# Tuning an antibody Fv against a polyketide cyclase

The starting design is an antibody Fv whose heavy and light loops lie across a helix and neighbouring loops of a polyketide cyclase from Actinomycetes.

Target: MIEIARTRRTSSASASLFFERWCAIETHPEWAPSMEYFKLSEPFGVGARGVLKAVGGQESPFRITTVGPGFVYADTTELDGAELTVHHEAVEGLDGTEVTLSAWLDGPGEAQLAREMSDEVQHSLEHDLAALAALLES

Starting design: VH: QVQLVQSGAEVKKPGSSVKVSCKASGYNFFFVRIHWVRQAPGQGLEWMGIIITSRDKPYYNQRFKGRVTITADESTSTAYMELSSLRSEDTAVYYCARRQFLSFYNLYWGQGTLVTVSS VL: DIVMTQTPLSLSVTPGQPASISCRSSQSLLGSNGKYNFHWYLQKPGQSPQLLIYKVSNRASGVPDRFSGSGSGTDFTLKISRVEAEDVGVYYCMQLDPDRLTFGQGTKLEIK

The predicted pose of the binder on its target:
């Protein structure tokens, strides 16, 4: 398992607002413009499966892997040779909400995929977090 | 939809240089890896090089022997390819291209820029 | 540097007949995940190249099942079971490494 991206931001919006938007999976393209759609095939919850598609990409299977405790959401996408997990966390503190996104690869192809996609994933997480924060702070 | 918009056609004399621009519009975070590819009339596709814009790091096809320079300006989401010491065989359509997110074997292409090298 | 060599460079095919295109790489395209970084592109007249087959044998979205890819090691094959008029164009084998992209010479497919 290898971490390929991490981004962090402090926001004036509450942690529960971030969590609510992460759990509203089919609305992610409203603030994550790299994604064309997420479609759940099963009721929302840990282990629920669906498909996602990046803009101009191919449809990939995913599953929800973490929902709480706390304001934590993660999903895991099946790629060729590894799984990509995007972990989302919001923690309220004295100076506002600290929001952290991270991406992880796990599988026999993790080293190859890390070389191929880490720069793009890092850039996407930075943009997505900034966009969601701006949406929630307005 | 992401668009790569290239600068217009150019006519150049042998021995001069050309600089082609490639602007990413509508979706700036796909501006991470920009490839340059050319196609001479009736010929195949030839890779010239790449820029990794987030690291300001180019890699070149050695066949151009240092005649190609690839740069990027992140503030304008624009990549540039400069080819020096032009010869008539450099007459070609020059393309920029980028990889699709999560489908990295798939490319989006610019519209192409015709460069004609003639005396 | 990787060299990719296609054969034949030109095909003239009667509609409904099969076609086969070969590509050989100068070195292995096997990635650390056990998969080959080997793809087929089609450039139709007046268009930019478009993905046809990825990672040896996977059809891109919208590609008909009459197209199939196979191969291993350094030798790869694209097959069209029944050629149609819309299949005209130039077929390229291609490898894409994060820092490098290589094409074969191209195979022009025409209808008799």
């Amino acid at each position: 398992m290898i971490e390929i991206a991490r981004t962090r931001r402090t926001s004036s919006a509450s942690a529960s607002l971030f969590f609510e938007r992460w759990c509203a999976i089919e609305t992610h393209p409203e603030w994550a413009p790299s994604m064309e759609y997420f479609k759940l095939s099963e009721p929302f919850g840990v282990g629920a499966r669906g498909v996602l598609k990046a803009v101009g990409g191919q449809e990939s299977p995913f599953r929800i892997t973490t929902v709480g405790p706390g304001f934590v959401y993660a999903d895991t996408t099946e790629l060729d040779g590894a799984e990509l997990t995007v972990h989302h966390e919001a923690v309220e503190g004295l100076d506002g909400t600290e929001v952290t996104l991270s991406a992880w690869l796990d599988g026999p192809g993790e080293a190859q995929l890390a070389r191929e996609m880490s720069d793009e994933v890092q850039h996407s997480l930075e943009h997505d977090l900034a966009a969601l924060a701006a949406l929630l702070e307005s | 939809q992401v668009q790569l918009v290239q600068s217009g056609a150019e006519v150049k004399k042998p021995g001069s240089s050309v600089k082609v621009s490639c602007k990413a519009s509508g979706y700036n975070f796909f501006f991470v890896r920009i490839h340059w590819v050319r196609q001479a009339p009736g010929q195949g596709l030839e890779w010239m090089g790449i820029i990794i814009t987030s690291r300001d790091k180019p890699y070149y096809n050695q066949r151009f022997k240092g005649r190609v320079t690839i740069t990027a300006d992140e503030s304008t989401s624009t990549a540039y390819m400069e080819l020096s010491s032009l010869r008539s065989e450099d007459t070609a359509v020059y393309y920029c291209a980028r990889r699709q997110f999560l489908s990295f074997y798939n490319l989006y292409w610019g519209q192409g820029t015709l460069v004609t090298v003639s005396s | 540097d990787i060299v990719m060599t296609q054969t034949p460079l030109s095909l003239s095919v009667t509609p409904g007949q099969p076609a086969s295109i070969s590509c050989r790489s100068s070195q292995s395209l096997l990635g650390s995940n056990g998969k080959y970084n080997f793809h087929w592109y089609l450039q139709k007249p007046g268009q930019s190249p478009q993905l046809l087959i990825y990672k040896v044998s996977n059809r891109a979205s919208g590609v008909p099942d009459r197209f199939s890819g196979s191969g291993s090691g350094t030798d790869f094959t694209l097959k069209i079971s029944r050629v149609e008029a819309e299949d005209v164009g130039v077929y390229y084998c291609m490898q894409l490494d994060p820092d490098r992209l290589t094409f074969g010479q191209g195979t022009k497919l025409e209808i008799k």

Binder residues are labelled heavy or light and numbered sequentially along each chain. Heavy R33, R55 and R99 pair with the acidic target patch of D119 and E120, heavy F101 and F104 rest on the same helix, and light K35 and K55 pair with target D80. All structures here are computer models, and all binding effects are predicted from them, not measured.

Each candidate mutates the parent sequence, the best design up to that point.

## Candidate 1

Q: Heavy F29 lies against target S34, H123 and S124, and heavy Y108 grazes target G56. Could heavy F29S/Y108H cost the binder some of its grip?

A: No, the predicted grip tightens, and both mutations are kept. The serine only brushes target H123, and the histidine has no steady partner. Elsewhere, heavy F101 and L102 reach target M35 and heavy N106 hydrogen-bonds to the target G56 backbone, though light K35 loses its salt bridge. Smaller side chains may let the loops settle differently.

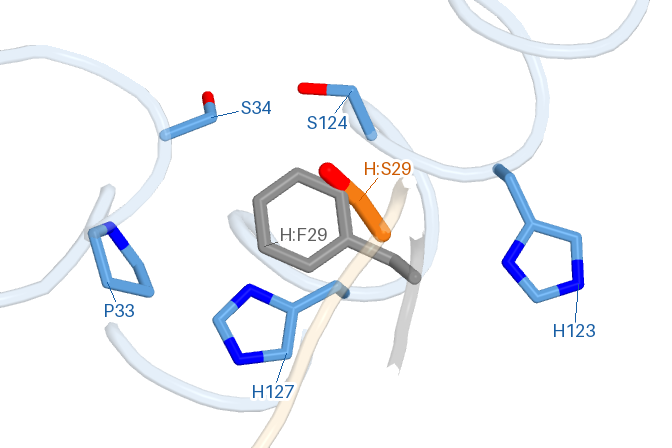
Heavy F29S, with the old side chain gray, the new one orange, and target P33, S34, H123, S124 and H127 blue. Only one of the repeated predictions is pictured each time, with dashes for its possible hydrogen bonds; the description keeps to bonds found in a majority of the models.

## Candidate 2

Q: Light S32 hydrogen-bonds to target Q112, and light A60 skims target Q58. Is light S32D/A60F worth pursuing for binding?

A: Yes, it is predicted to bind better and becomes the parent sequence. The aspartate keeps a backbone hydrogen bond to target Q112 and adds a salt bridge with R115, while the phenylalanine rests on target Q58. Charge pairing, added burial or both could be responsible.

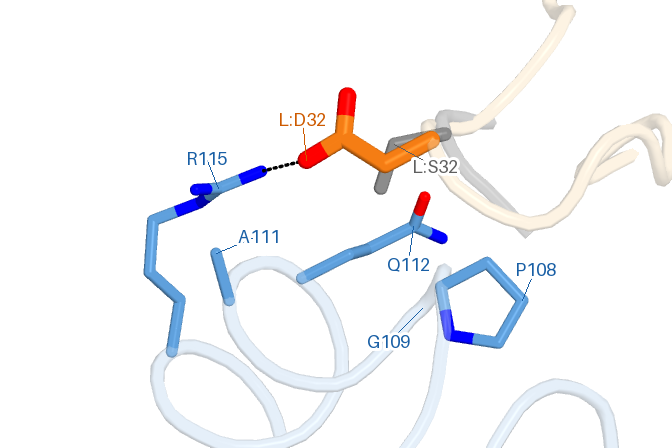
Light S32D beside target Q112 and R115.

## Candidate 3

Q: Heavy N28 grazes target H123 and H127, while heavy R99 pairs with target E120 and hydrogen-bonds to the E116 backbone. Would you estimate that heavy N28Y/R99K improves, impairs or maintains binding?

A: It likely impairs binding severely, so the parent sequence stays. The model cannot place this binder reliably, leaving no contacts to explain the loss or single out either mutation.

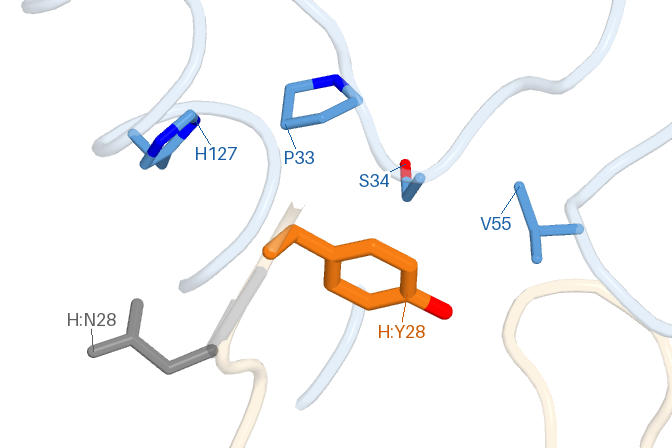
Heavy N28Y with target P33, S34, V55 and H127.

## Candidate 4

Q: Heavy V32 sits against target D119, E120 and H123, and heavy N106 hydrogen-bonds to the target G56 backbone. Would the binder bind better or worse after heavy V32L/N106Q?

A: Better, by prediction, and both carry forward. The leucine covers target E120 and H123, and the glutamine keeps the backbone bond. Heavy Q100 gains contacts with target V55 and G57, and heavy F104 with target L113, although heavy R33 loses target E120. The longer side chains may help by repositioning their neighbours.

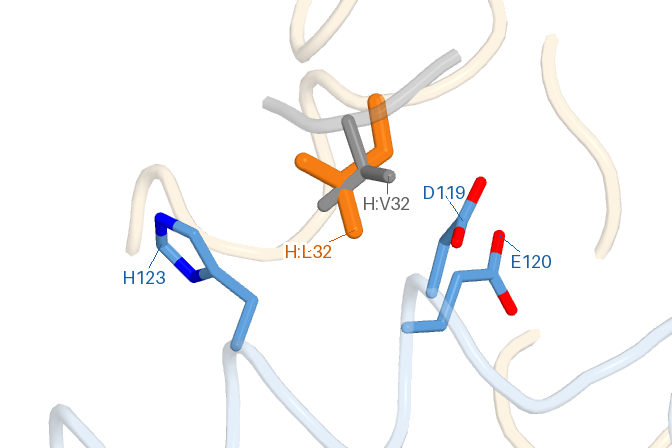
Heavy V32L beside target D119, E120 and H123.

## Candidate 5

Q: Light N33 hydrogen-bonds to target D80 and touches P108, while light N37 just reaches target Q112. Should light N33R/N37Q bind worse than the parent sequence?

A: Yes, it is expected to bind worse and is dropped. The glutamine hydrogen-bonds to target Q112, but the arginine retains only target P108, making no salt bridge with D80. Light D32 also loses target R115, suggesting that the added bulk disturbs this loop.

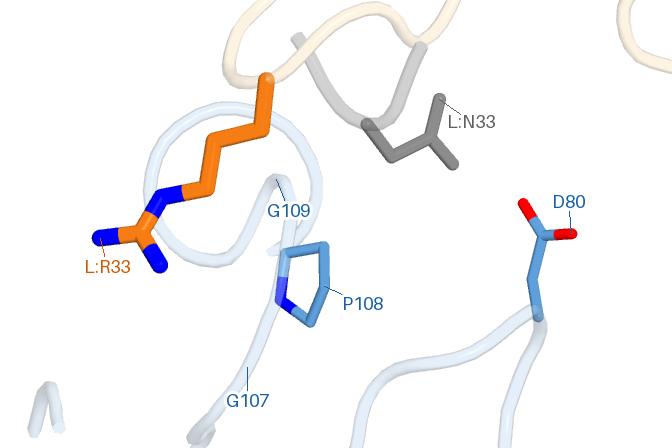
Light N33R near target D80 and P108.

## Candidate 6

Q: Light D32 engages target Q112 and R115, and light F60 leans on target Q58. Could light D32E/F60A weaken the binder's hold?

A: Yes, the modelled hold loosens, and neither mutation is kept. Glutamate preserves the salt bridge, but alanine scarcely reaches target Q58, and light S61 loses its packing there too. Uncovering that glutamine is the likelier cause, though it is not isolated.

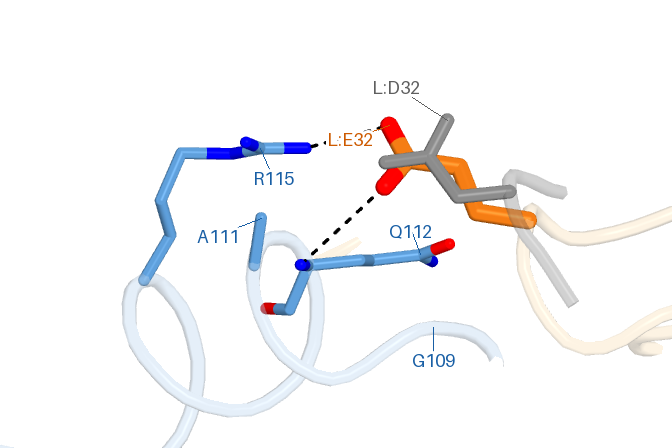
Light D32E beside target Q112 and R115.

## Candidate 7

Q: Light N33 still hydrogen-bonds to target D80 and touches P108. Is light N33D worth pursuing?

A: Yes, computed binding improves, and it joins the parent sequence. The aspartate nestles against target G81 and P108, and light N37 gains a hydrogen bond to target Q112. Nearby target D80 should repel the new charge, so a better loop fit presumably outweighs that cost.

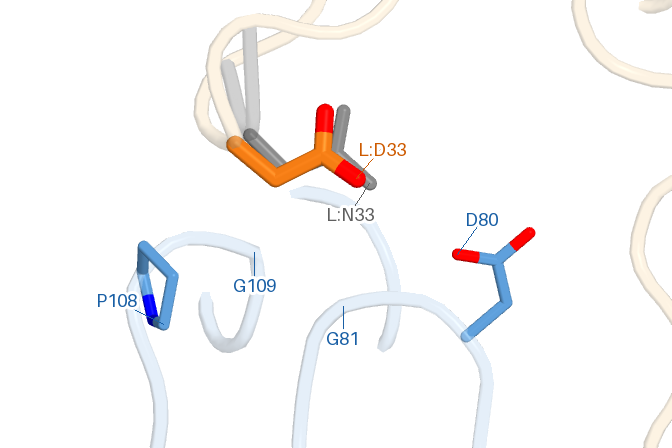
Light N33D among target D80, G81, P108 and G109.

## Candidate 8

Q: Heavy F31 has no stable target contact, and heavy R99 now only brushes target E116 and E120. Does heavy F31V/R99K improve, impair or maintain binding?

A: It likely impairs binding and is set aside. The valine meets target D119, E120 and H123, and the lysine pairs with target E116. However, heavy R33 loses its salt bridge with target D119, and heavy F101 leaves target S34 and S124. The new contacts seem to displace more useful ones.

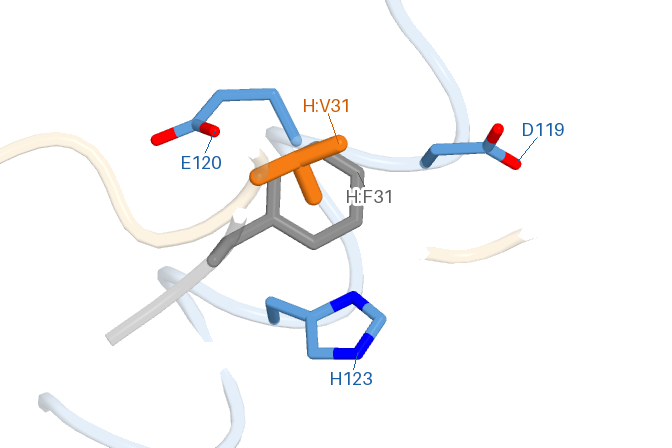
Heavy F31V beside target D119, E120 and H123.

## Candidate 9

Q: Heavy H108 now rests on target G56. Would binding be better or worse after heavy H108Y?

A: Far worse, the prediction says, so histidine stays. Tyrosine still touches target G56 and adds a hydrogen bond to the V55 backbone, so the contacts do not explain the drop. This lone reversal suggests that histidine contributes to the gain in candidate 1.

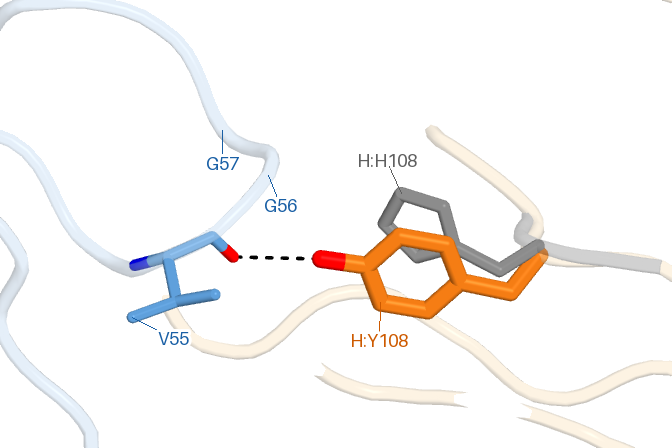
Heavy H108Y beside target V55, G56 and G57.

## Candidate 10

Q: Heavy F30 lies on target S124, while heavy S103 has no consistent partner. Should heavy F30P/S103D bind worse than the parent sequence?

A: Yes, predicted binding falls, and the pair is dropped. The proline meets target H123, the aspartate hardly reaches target Q58, and heavy F101 loses target S124. Proline may distort its loop, or the unpaired charge may be costly.

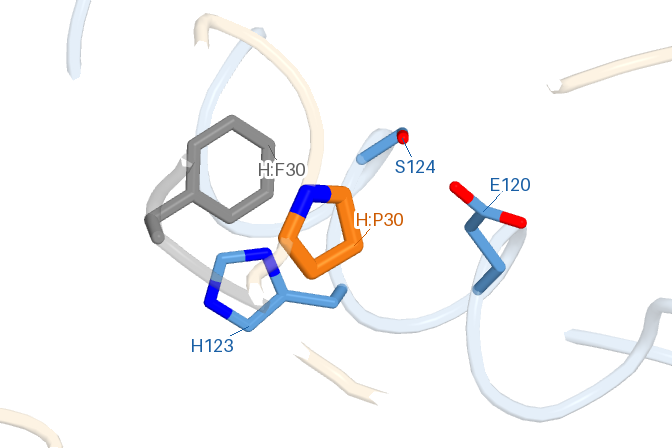
Heavy F30P near target E120, H123 and S124, with the old binder laid onto the new pose.

## Candidate 11

Q: Heavy F31 lacks a steady contact, while heavy Q100 hydrogen-bonds to the target V55 backbone and lies along G56 and G57. Could heavy F31V/Q100A cost some grip?

A: Yes, the computed grip loosens, and the parent sequence stands. Alanine cannot make the side-chain hydrogen bond and keeps only target G56. The valine meets the helix, and heavy R33 and F101 suffer the same losses as in candidate 8, hinting that the shared heavy F31V contributes.

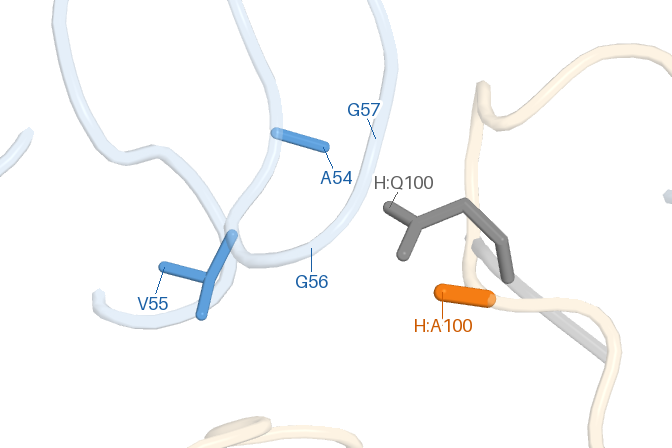
Heavy Q100A beside target A54, V55, G56 and G57.

## Candidate 12

Q: Heavy Y27 covers target P33 and S34, and heavy F104 covers target L113 and E116. Is heavy Y27V/F104K worth pursuing?

A: No, it is predicted to bind far worse and is discarded. The valine merely grazes target V55, and the lysine target Q58. Heavy R33 also loses its salt bridge, and heavy Q100 its packing. Removing both rings probably unseats the binder, though their shares are unknown.

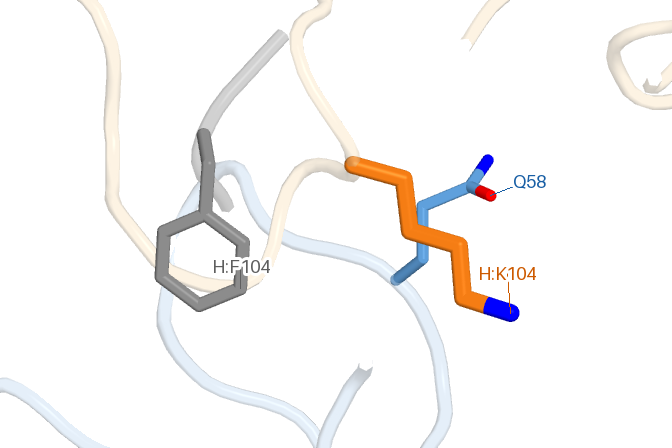
Heavy F104K near target Q58, with the old binder laid onto the new pose.

## Candidate 13

Q: Heavy F30 touches target S124, and heavy Q100 holds the target stretch from V55 to G57. Does heavy F30P/Q100V improve, impair or maintain binding?

A: It likely impairs binding and is not kept. The proline only skims target H123, and the valine sits loosely, without glutamine's hydrogen bond. Either loss could matter, consistent with candidates 10 and 11.

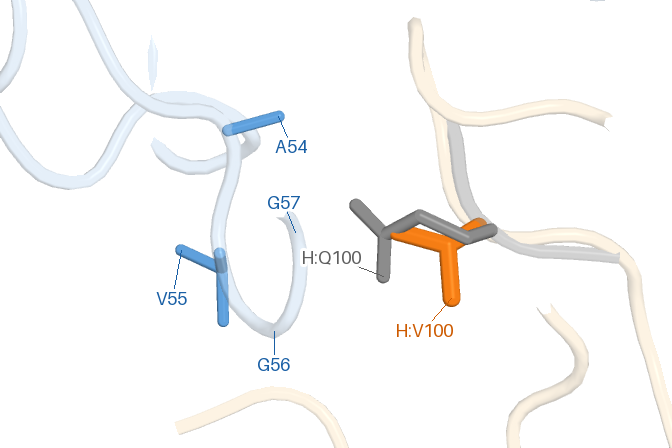
Heavy Q100V beside target A54, V55, G56 and G57.

## Candidate 14

Q: Light G31 makes glancing contact with target Q112. Would the binder bind better or worse after light G31L?

A: Neither; predicted binding is similar, so the parent sequence stays. Leucine presses against target Q112, but light N37 loses its hydrogen bond there and light K35 its salt bridge with target D80. Gains and losses plausibly cancel.

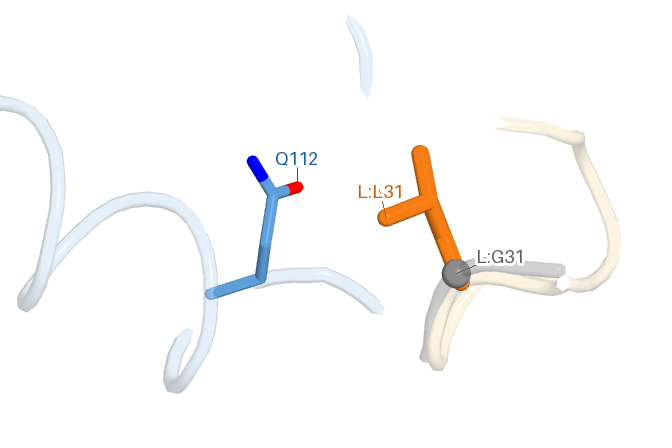
Light G31L beside target Q112.

## What this target wants

The best design is candidate 7, predicted to bind far better than the start, with a confidently modelled interface. It carries heavy F29S/V32L/N106Q/Y108H and light S32D/N33D/A60F.

Final design: VH: QVQLVQSGAEVKKPGSSVKVSCKASGYNSFFLRIHWVRQAPGQGLEWMGIIITSRDKPYYNQRFKGRVTITADESTSTAYMELSSLRSEDTAVYYCARRQFLSFYQLHWGQGTLVTVSS VL: DIVMTQTPLSLSVTPGQPASISCRSSQSLLGDDGKYNFHWYLQKPGQSPQLLIYKVSNRFSGVPDRFSGSGSGTDFTLKISRVEAEDVGVYYCMQLDPDRLTFGQGTKLEIK

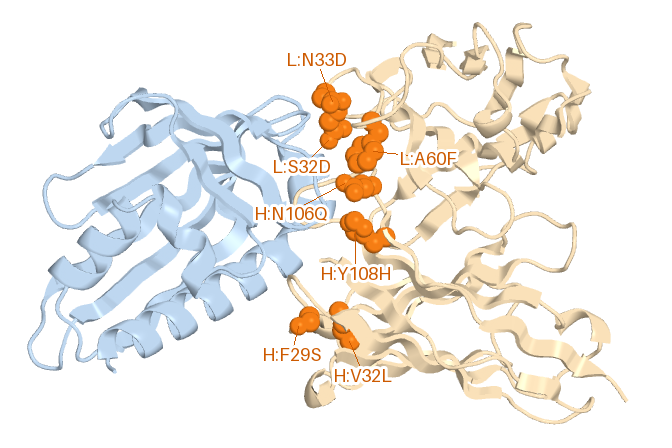
The final complex, with the target pale blue, the binder pale orange and side chains that differ from the start as orange spheres.

The predictions favor complementary charges: heavy R33 and R55 at target D119, light D32 at target R115, and light K35 and K55 at target D80. They also favor aromatic cover, with heavy Y27 on target P33 and S34, heavy F30, F101 and F104 along the helix, and light F60 on target Q58. The backbone around target G56 suits polar partners such as heavy Q100 and Q106.

Most of this rests on modelled contacts and paired mutations. The clearest individual preferences are histidine over tyrosine at heavy 108 and aspartate over asparagine at light 33. More tentatively, the predictions disfavor stripping those contacting rings, shortening heavy Q100, enlarging light 33 and 37 together, and combinations containing heavy F31V or R99K. Added contacts alone do not ensure better predicted binding, especially when established ones give way.